The starting design is a 116-residue nanobody set against RelE, the mRNA-degrading endonuclease toxin of the RelBE toxin-antitoxin system from Clostridia. All structures and binding effects described here are calculated, and none has been measured. Residues are numbered sequentially along each chain, not by an antibody scheme.

Target: MYKILPLKKKIEKSIRELPPAYRNKLKDAFQEIETSPYYHPTGKISPFKGNLKHLGWHYDLSDNYRIHYEIDEATKEITITYIGPHPKYK

Starting nanobody: QVQLQESGGGLVQPGGSLRLSCAASGDISSINGMGWYRQSPGKQRELVATIHDNGFTYHVYSVKGRFTISRENAKNAWYLQMNSLKPEDTGVYYCHALLKGRRSSWGQGTQVTVSS

Folding the sequences together gives this model.
């Protein structure tokens, strides 16, 4: 069983700034991440690829909003590193 | 569209081995990850192992060390090697593909029965 570590101050601020609809989804999203952080059957979870792979994993709240996280497999601990709008990458 | 076809299931004694295959057809380039799930009678379908297109693999605790997920690049096929099988491994095994655009596809399933 994986466990999300206490959220950093920056992440707590990001949550308060989320639209209410996405804020309401976070409890279920965190539970899904803790239950299965490497694979989601509807495709919400993917690893970062290429030169970004050191960033870990992302969970898609929607087309527009994401959670980024890193996993310490030895301790089964998860660090949330970003919650917010989808970064504009091409 | 992606179609998945499992094969390799069957009846085996405890301690035995089986190799499941998942052959993909259709829009193969859209596949960015694969998982094997299983469903025992009266239970919900559960993840067994996954492999992403970056080569990352994960096996759930109950099968780690006994099962190995793999991919054969030349054949667009994925495998689940199942060793040291136990009665609790009995169930229908499904392959599942993650597709671009957060779409997915399921295979039809193959029965694995581990019994004396």
């Amino acid at each position: 069983m994986y466990k999300i570590l206490p959220l950093k101050k920056k992440i707590e601020k990001s949550i308060r700034e989320l639209p209410p609809a996405y804020r309401n989804k976070l409890k279920d999203a965190f539970q899904e991440i803790e239950t299965s952080p490497y694979y989601h059957p509807t495709g919400k979870i993917s690893p970062f690829k290429g030169n970004l792979k050191h960033l870990g994993w992302h969970y898609d709240l929607s087309d527009n909003y994401r959670i980024h996280y890193e996993i310490d497999e030895a301790t089964k601990e998860i660090t949330i590193t970003y919650i917010g709008p989808h970064p504009k990458y091409k | 569209q992606v179609q998945l076809q499992e094969s390799g299931g069957g009846l085996v004694q405890p301690g035995g081995s089986l190799r499941l295959s998942c052959a993909a057809s259709g829009d193969i380039s859209s596949i960015n990850g694969m998982g094997w799930y299983r469903q025992s009678p009266g239970k919900q379908r559960e993840l067994v192992a996954t492999i992403h297109d970056n080569g990352f693999t994960y096996h759930v605790y109950s099968v780690k060390g006994r099962f190995t997920i793999s991919r054969e690049n030349a054949k667009n096929a994925w495998y689940l090697q199942m060793n040291s099988l136990k009665p609790e491994d009995t169930g229908v095994y499904y392959c599942h593909a993650l597709l671009k655009g957060r779409r997915s596809s399921w295979g039809q399933g193959t029965q694995v029965t581990v019994s004396s």

The nanobody wraps around a target loop bearing Y38, Y39 and P41. Target Y39 lies against binder Y37, L47, T50, H96 and L98, and makes backbone hydrogen bonds with binder G35 and H96. From CDR2, H52, F56 and Y58 cover a patch formed by target Y38, P47 and W57, while D53 pairs with target K49. From CDR3, R102 reaches target D60 and D63, and S104 meets the backbone of target P41. This is the first template, and a design replaces the template only if it is predicted to bind better.

The first design carries G33M, at a CDR1 glycine that only grazes target Y39. The mutation is expected to reduce affinity sharply. No reliable binding mode emerges, so there are no new contacts to inspect, but methionine may need more room than this spot offers.

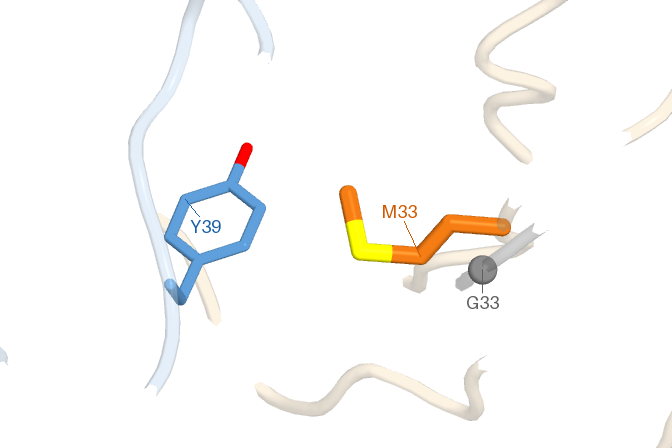
G33M beside target Y39, with the old side chain in gray, the new one in orange and target residues in blue. The close-ups each come from a single predicted structure, whose polar contacts are dashed; the text counts only contacts that most of the models share.

L98N changes a CDR3 leucine that rests against target Y39. Predicted binding is essentially unchanged, and the template stays. The asparagine keeps the Y39 contact, touches target G43 and hydrogen-bonds to the main chain at Y39, H40 and G43. Binder H52 also gains contact with Y39, and binder Y58 a hydrogen bond to target Y2. The cost of stripping water from polar groups may cancel these gains.

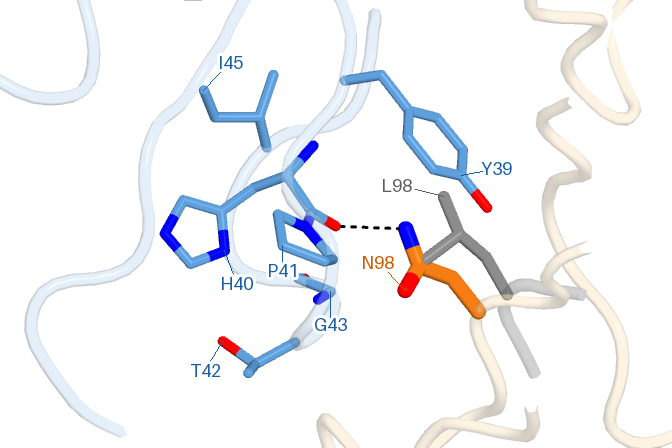
L98N with target Y39, H40, P41, T42, G43 and I45.

R102K replaces the CDR3 arginine that forms salt bridges with target D60 and D63. This is predicted to diminish binding severely, and the complex cannot be modelled with confidence. Positive charge alone seems insufficient, perhaps because lysine lacks the broad guanidinium group that can span neighboring carboxylates.

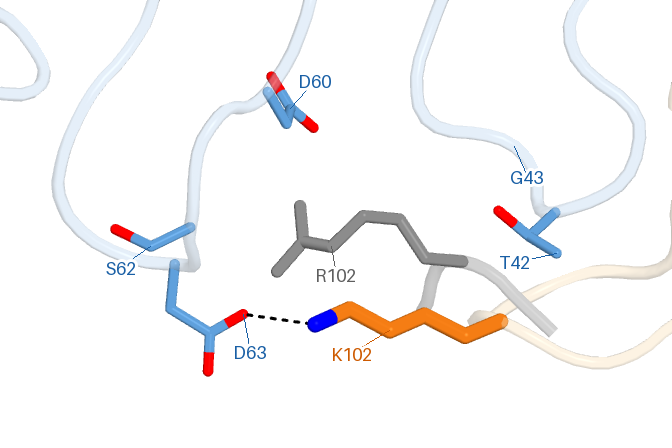
R102K with target T42, G43, D60, S62 and D63.

A97F/L98N alters adjacent CDR3 residues: the alanine brushes target Y39 and the leucine leans on it. Together they are expected to reduce affinity greatly, with no dependable placement on the target. Since L98N alone is neutral, suspicion falls on the phenylalanine, whose bulk may distort the base of CDR3.

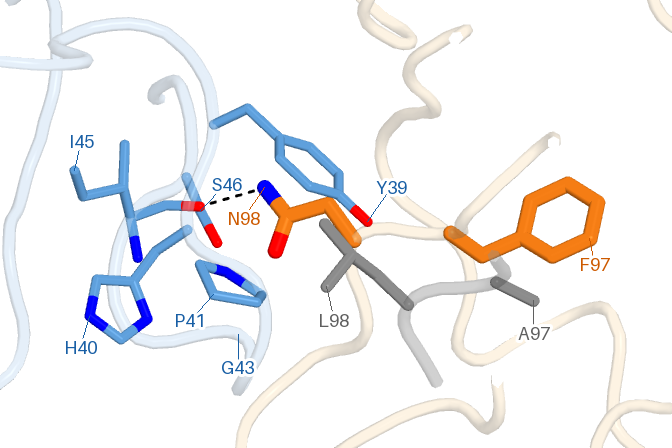
A97F/L98N near target Y39, H40, P41 and G43.

In H96I, the outgoing CDR3 histidine lies against target Y39 and P41, hydrogen-bonding to Y39 and to the P41 backbone. The mutation is predicted to diminish binding heavily, and the docking becomes uncertain. Isoleucine supplies a nonpolar surface but no side-chain hydrogen bonds, which this site probably needs.

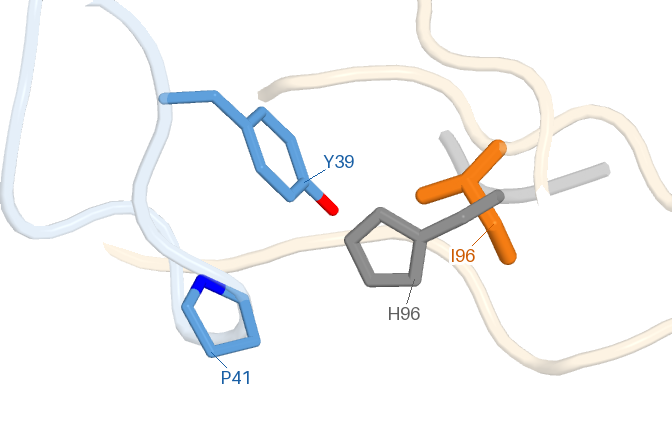
H96I with target Y39 and P41.

G33K/L98I changes both the glycine at the edge of target Y39 and the leucine pressed against it. The pair is expected to reduce affinity, and yields no trustworthy complex. A long lysine could crowd the site, or branched isoleucine could fit poorly, and the effects cannot be separated.

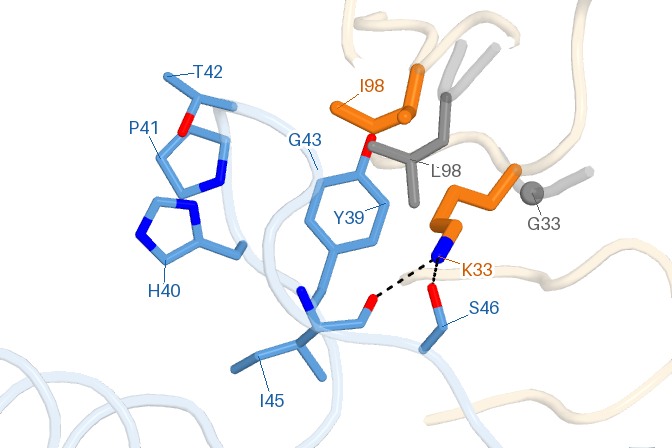
G33K/L98I near target Y39, H40, P41 and G43.

R102S puts a small polar residue in place of the arginine paired with target D60 and D63. It is predicted to diminish binding strongly, leaving the nanobody's position unresolved. Serine has neither the charge nor the reach that presumably hold those aspartates.

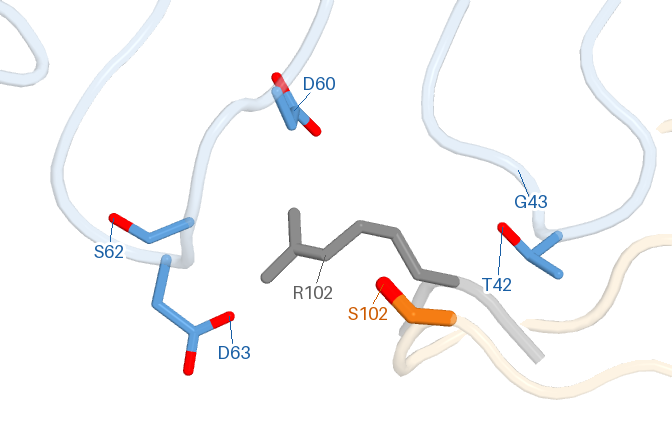
R102S with target T42, G43, D60, S62 and D63.

G33V returns to the CDR1 glycine that skims target Y39. Valine is expected to reduce affinity by a wide margin, again without a convincing binding mode. Though shorter than methionine, it branches close to the backbone and may also be too bulky.

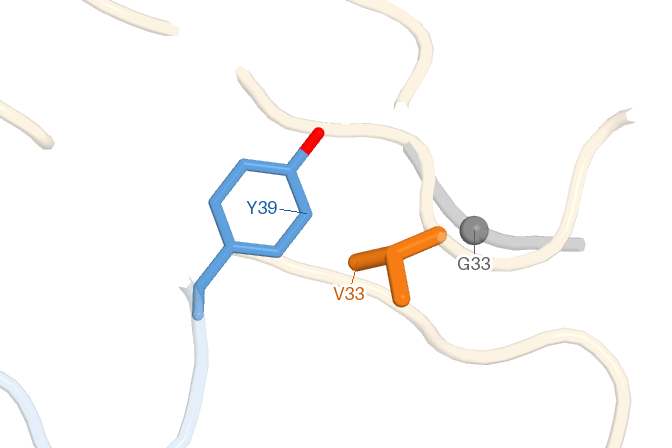
G33V beside target Y39, with the variant overlaid on the template's pose.

N54H/H96L combines a CDR2 asparagine, in marginal contact with target P47 and F48, with the histidine bonded to target Y39 and P41. The design is predicted to diminish binding drastically, and its orientation is undetermined. Losing the histidine's hydrogen bonds would fit the H96I result, though N54H may contribute.

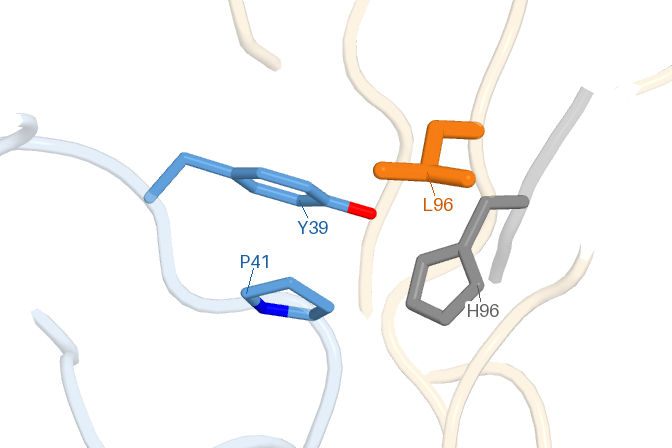
H96L with target Y39 and P41.

M34L/S104R changes a CDR1 methionine that scarcely meets target Y39 and the CDR3 serine that hydrogen-bonds to the target's P41 backbone. These mutations are expected to reduce affinity, and no firm model of the complex results. Arginine may be too long to sit against the loop, but the leucine cannot be ruled out.

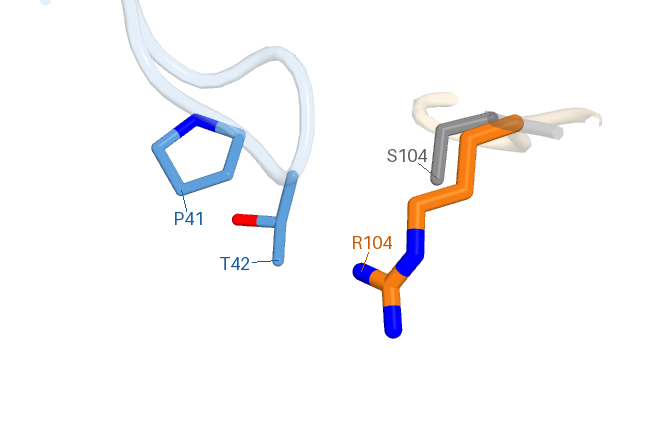
S104R with target P41 and T42.

H96F offers another ring in place of the imidazole engaging target Y39 and P41. The swap is predicted to diminish binding steeply, with no credible docked structure. Phenylalanine, like isoleucine and leucine, lacks histidine's ring nitrogens, suggesting that polar bonding matters here as well as shape.

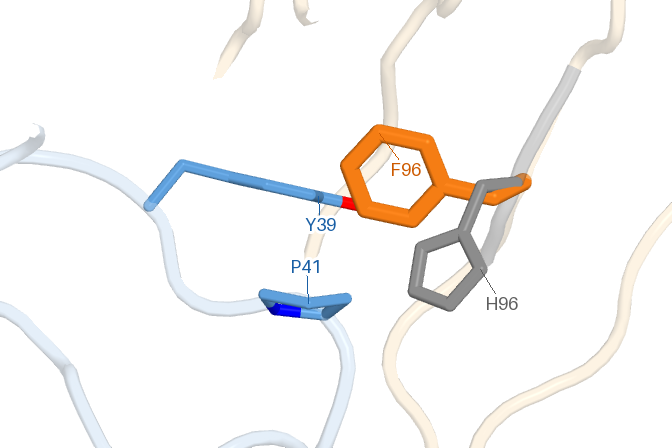
H96F with target Y39 and P41, the variant superimposed on the template's pose.

Y58F/R102M removes the hydroxyl from a CDR2 tyrosine lying on target Y38, and the charge from the partner of target D60 and D63. The combination is expected to reduce affinity, and the fit is too uncertain to read. The missing salt bridges are a plausible cause, while the effect of Y58F remains unknown.

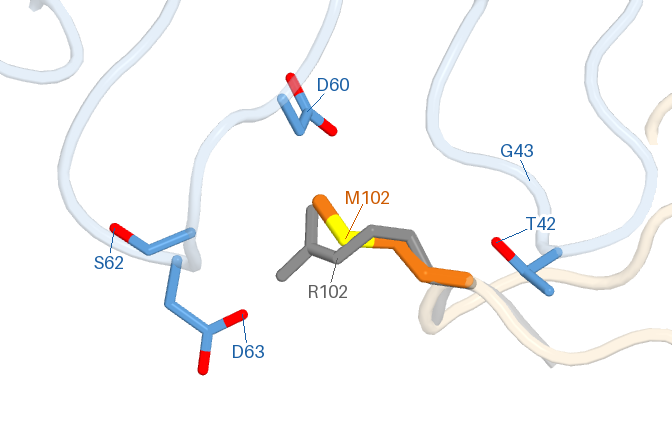
R102M with target T42, G43, D60, S62 and D63, the variant placed on the template's pose.

R102N sets an amide where arginine meets target D60 and D63. It is predicted to diminish binding, and no well-defined complex forms in the model. Asparagine can donate hydrogen bonds, but is probably too short, besides being neutral, to stand in for arginine.

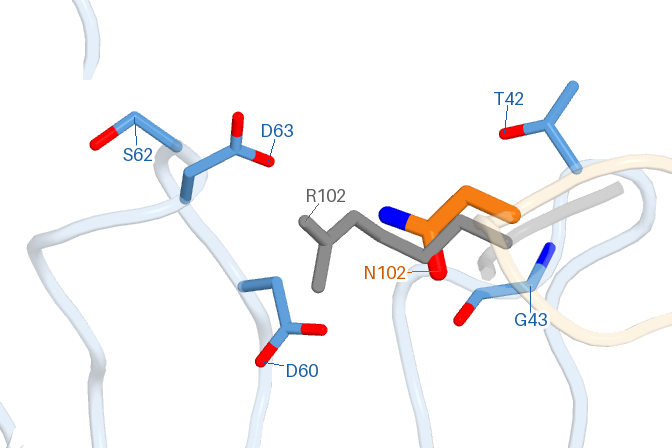
R102N with target T42, G43, D60, S62 and D63.

S104T adds a methyl group to the serine bonded to the backbone of target P41. This is expected to enhance affinity, and the design becomes the template. The threonine gives up that hydrogen bond and settles against target T42. A snug fit for the slightly larger side chain is likely worth more than the lost bond.

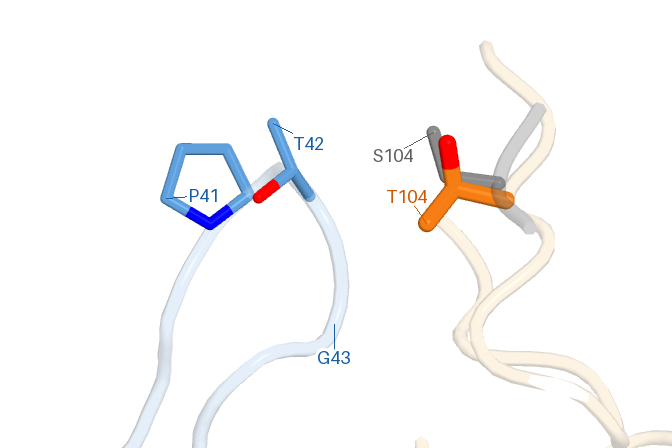
S104T with target P41, T42 and G43.

On this template, D53Q/R102N changes the CDR2 aspartate paired with target K49 and the arginine, which now touches target G43 as well as D60 and D63. The pair is predicted to diminish binding substantially, with no secure placement. Both charged anchors are gone. R102N alone cost less on the earlier template, hinting that D53 contributes too.

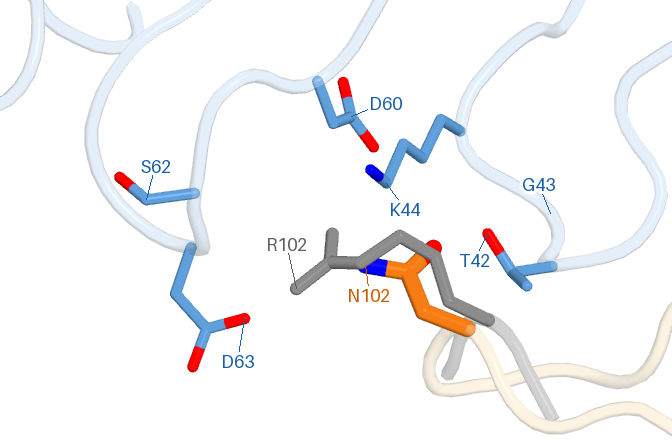
R102N with target T42, G43, K44, D60, S62 and D63.

R102G removes the whole side chain that contacts target G43, D60 and D63. It is expected to reduce affinity. Here the complex can still be modelled, and the glycine makes only a glancing contact with target T42. The lost salt bridges probably explain the drop, but the contacts do not show why the replacements for arginine differ in severity.

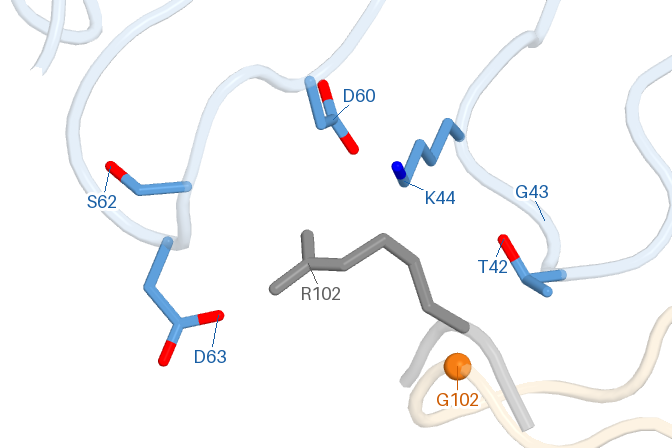
R102G with target T42, G43, K44, D60, S62 and D63.

L98N now joins S104T, again replacing the leucine against target Y39. This time it is predicted to boost binding, and the template takes on both mutations. The asparagine contacts target Y39 and G43 and makes backbone hydrogen bonds with Y39 and H40. Binder Y37 gains target P41, and binder R102 leaves D60 and picks up K44 and S62, while binder G35 loses its bond to Y39. Polar bonding to the loop plausibly helps, though the contacts do not explain why the benefit appears only alongside T104.

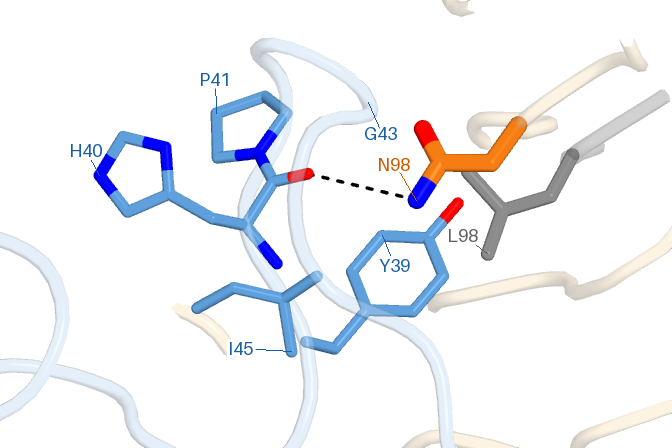
L98N with target Y39, H40, P41, G43 and I45.

G33A/M34V changes neighboring CDR1 residues, both at the fringe of target Y39. The pair is expected to enhance affinity and is carried forward. A33 now nestles against Y39, while V34 remains peripheral. Binder G35 recovers its bond to Y39, and R102 its salt bridge to target D60. In exchange, binder H52 leaves Y39, N98 leaves target G43, and Y58 loses a hydrogen bond to target Y2. A methyl group may fill a gap too small for valine or methionine, but M34V could also reposition CDR1, so neither mutation alone can be credited.

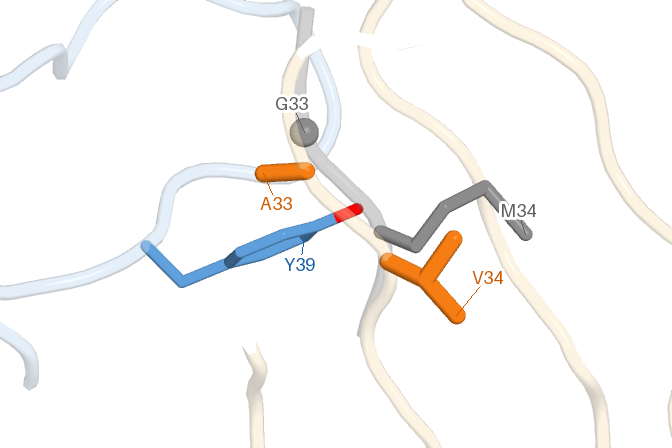
G33A/M34V beside target Y39.

The best design overall is G33A/M34V/L98N/S104T. It is predicted to boost binding greatly over the starting nanobody, with a modelled interface of moderate confidence.

Final nanobody: QVQLQESGGGLVQPGGSLRLSCAASGDISSINAVGWYRQSPGKQRELVATIHDNGFTYHVYSVKGRFTISRENAKNAWYLQMNSLKPEDTGVYYCHANLKGRRTSWGQGTQVTVSS

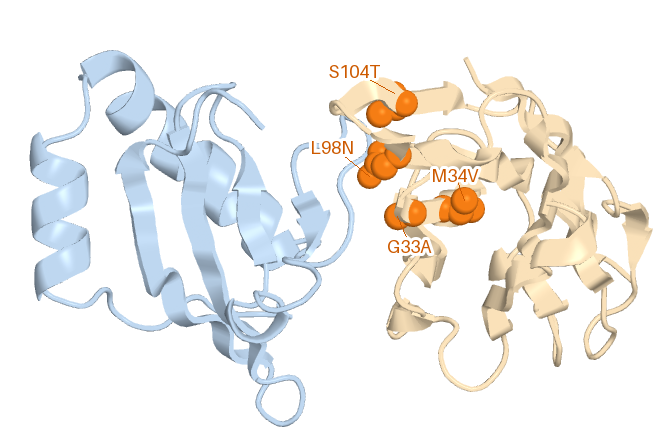
The final complex, with the target in pale blue, the binder in pale orange and the side chains that differ from the start as orange spheres.

The predictions favor a binder that encloses target Y39 closely and hydrogen-bonds to the loop around it. On the binder, Y37, L47 and T50 line that pocket, and G35 contributes a backbone bond. Position 96 calls for histidine and position 33 for a very small residue, with alanine doing well alongside V34. Threonine suits position 104, against target T42, and in its presence asparagine at 98 is preferred to leucine. Arginine at 102 is the favored partner for target D60 and D63. The best design also keeps D53 opposite target K49, and the rings of H52, F56 and Y58 over target Y38, P47 and W57, although none of these is tested alone. The models argue against side chains larger than alanine at 33, nonpolar replacements at 96, probably a bulky ring at 97, and giving up arginine at 102, even for lysine.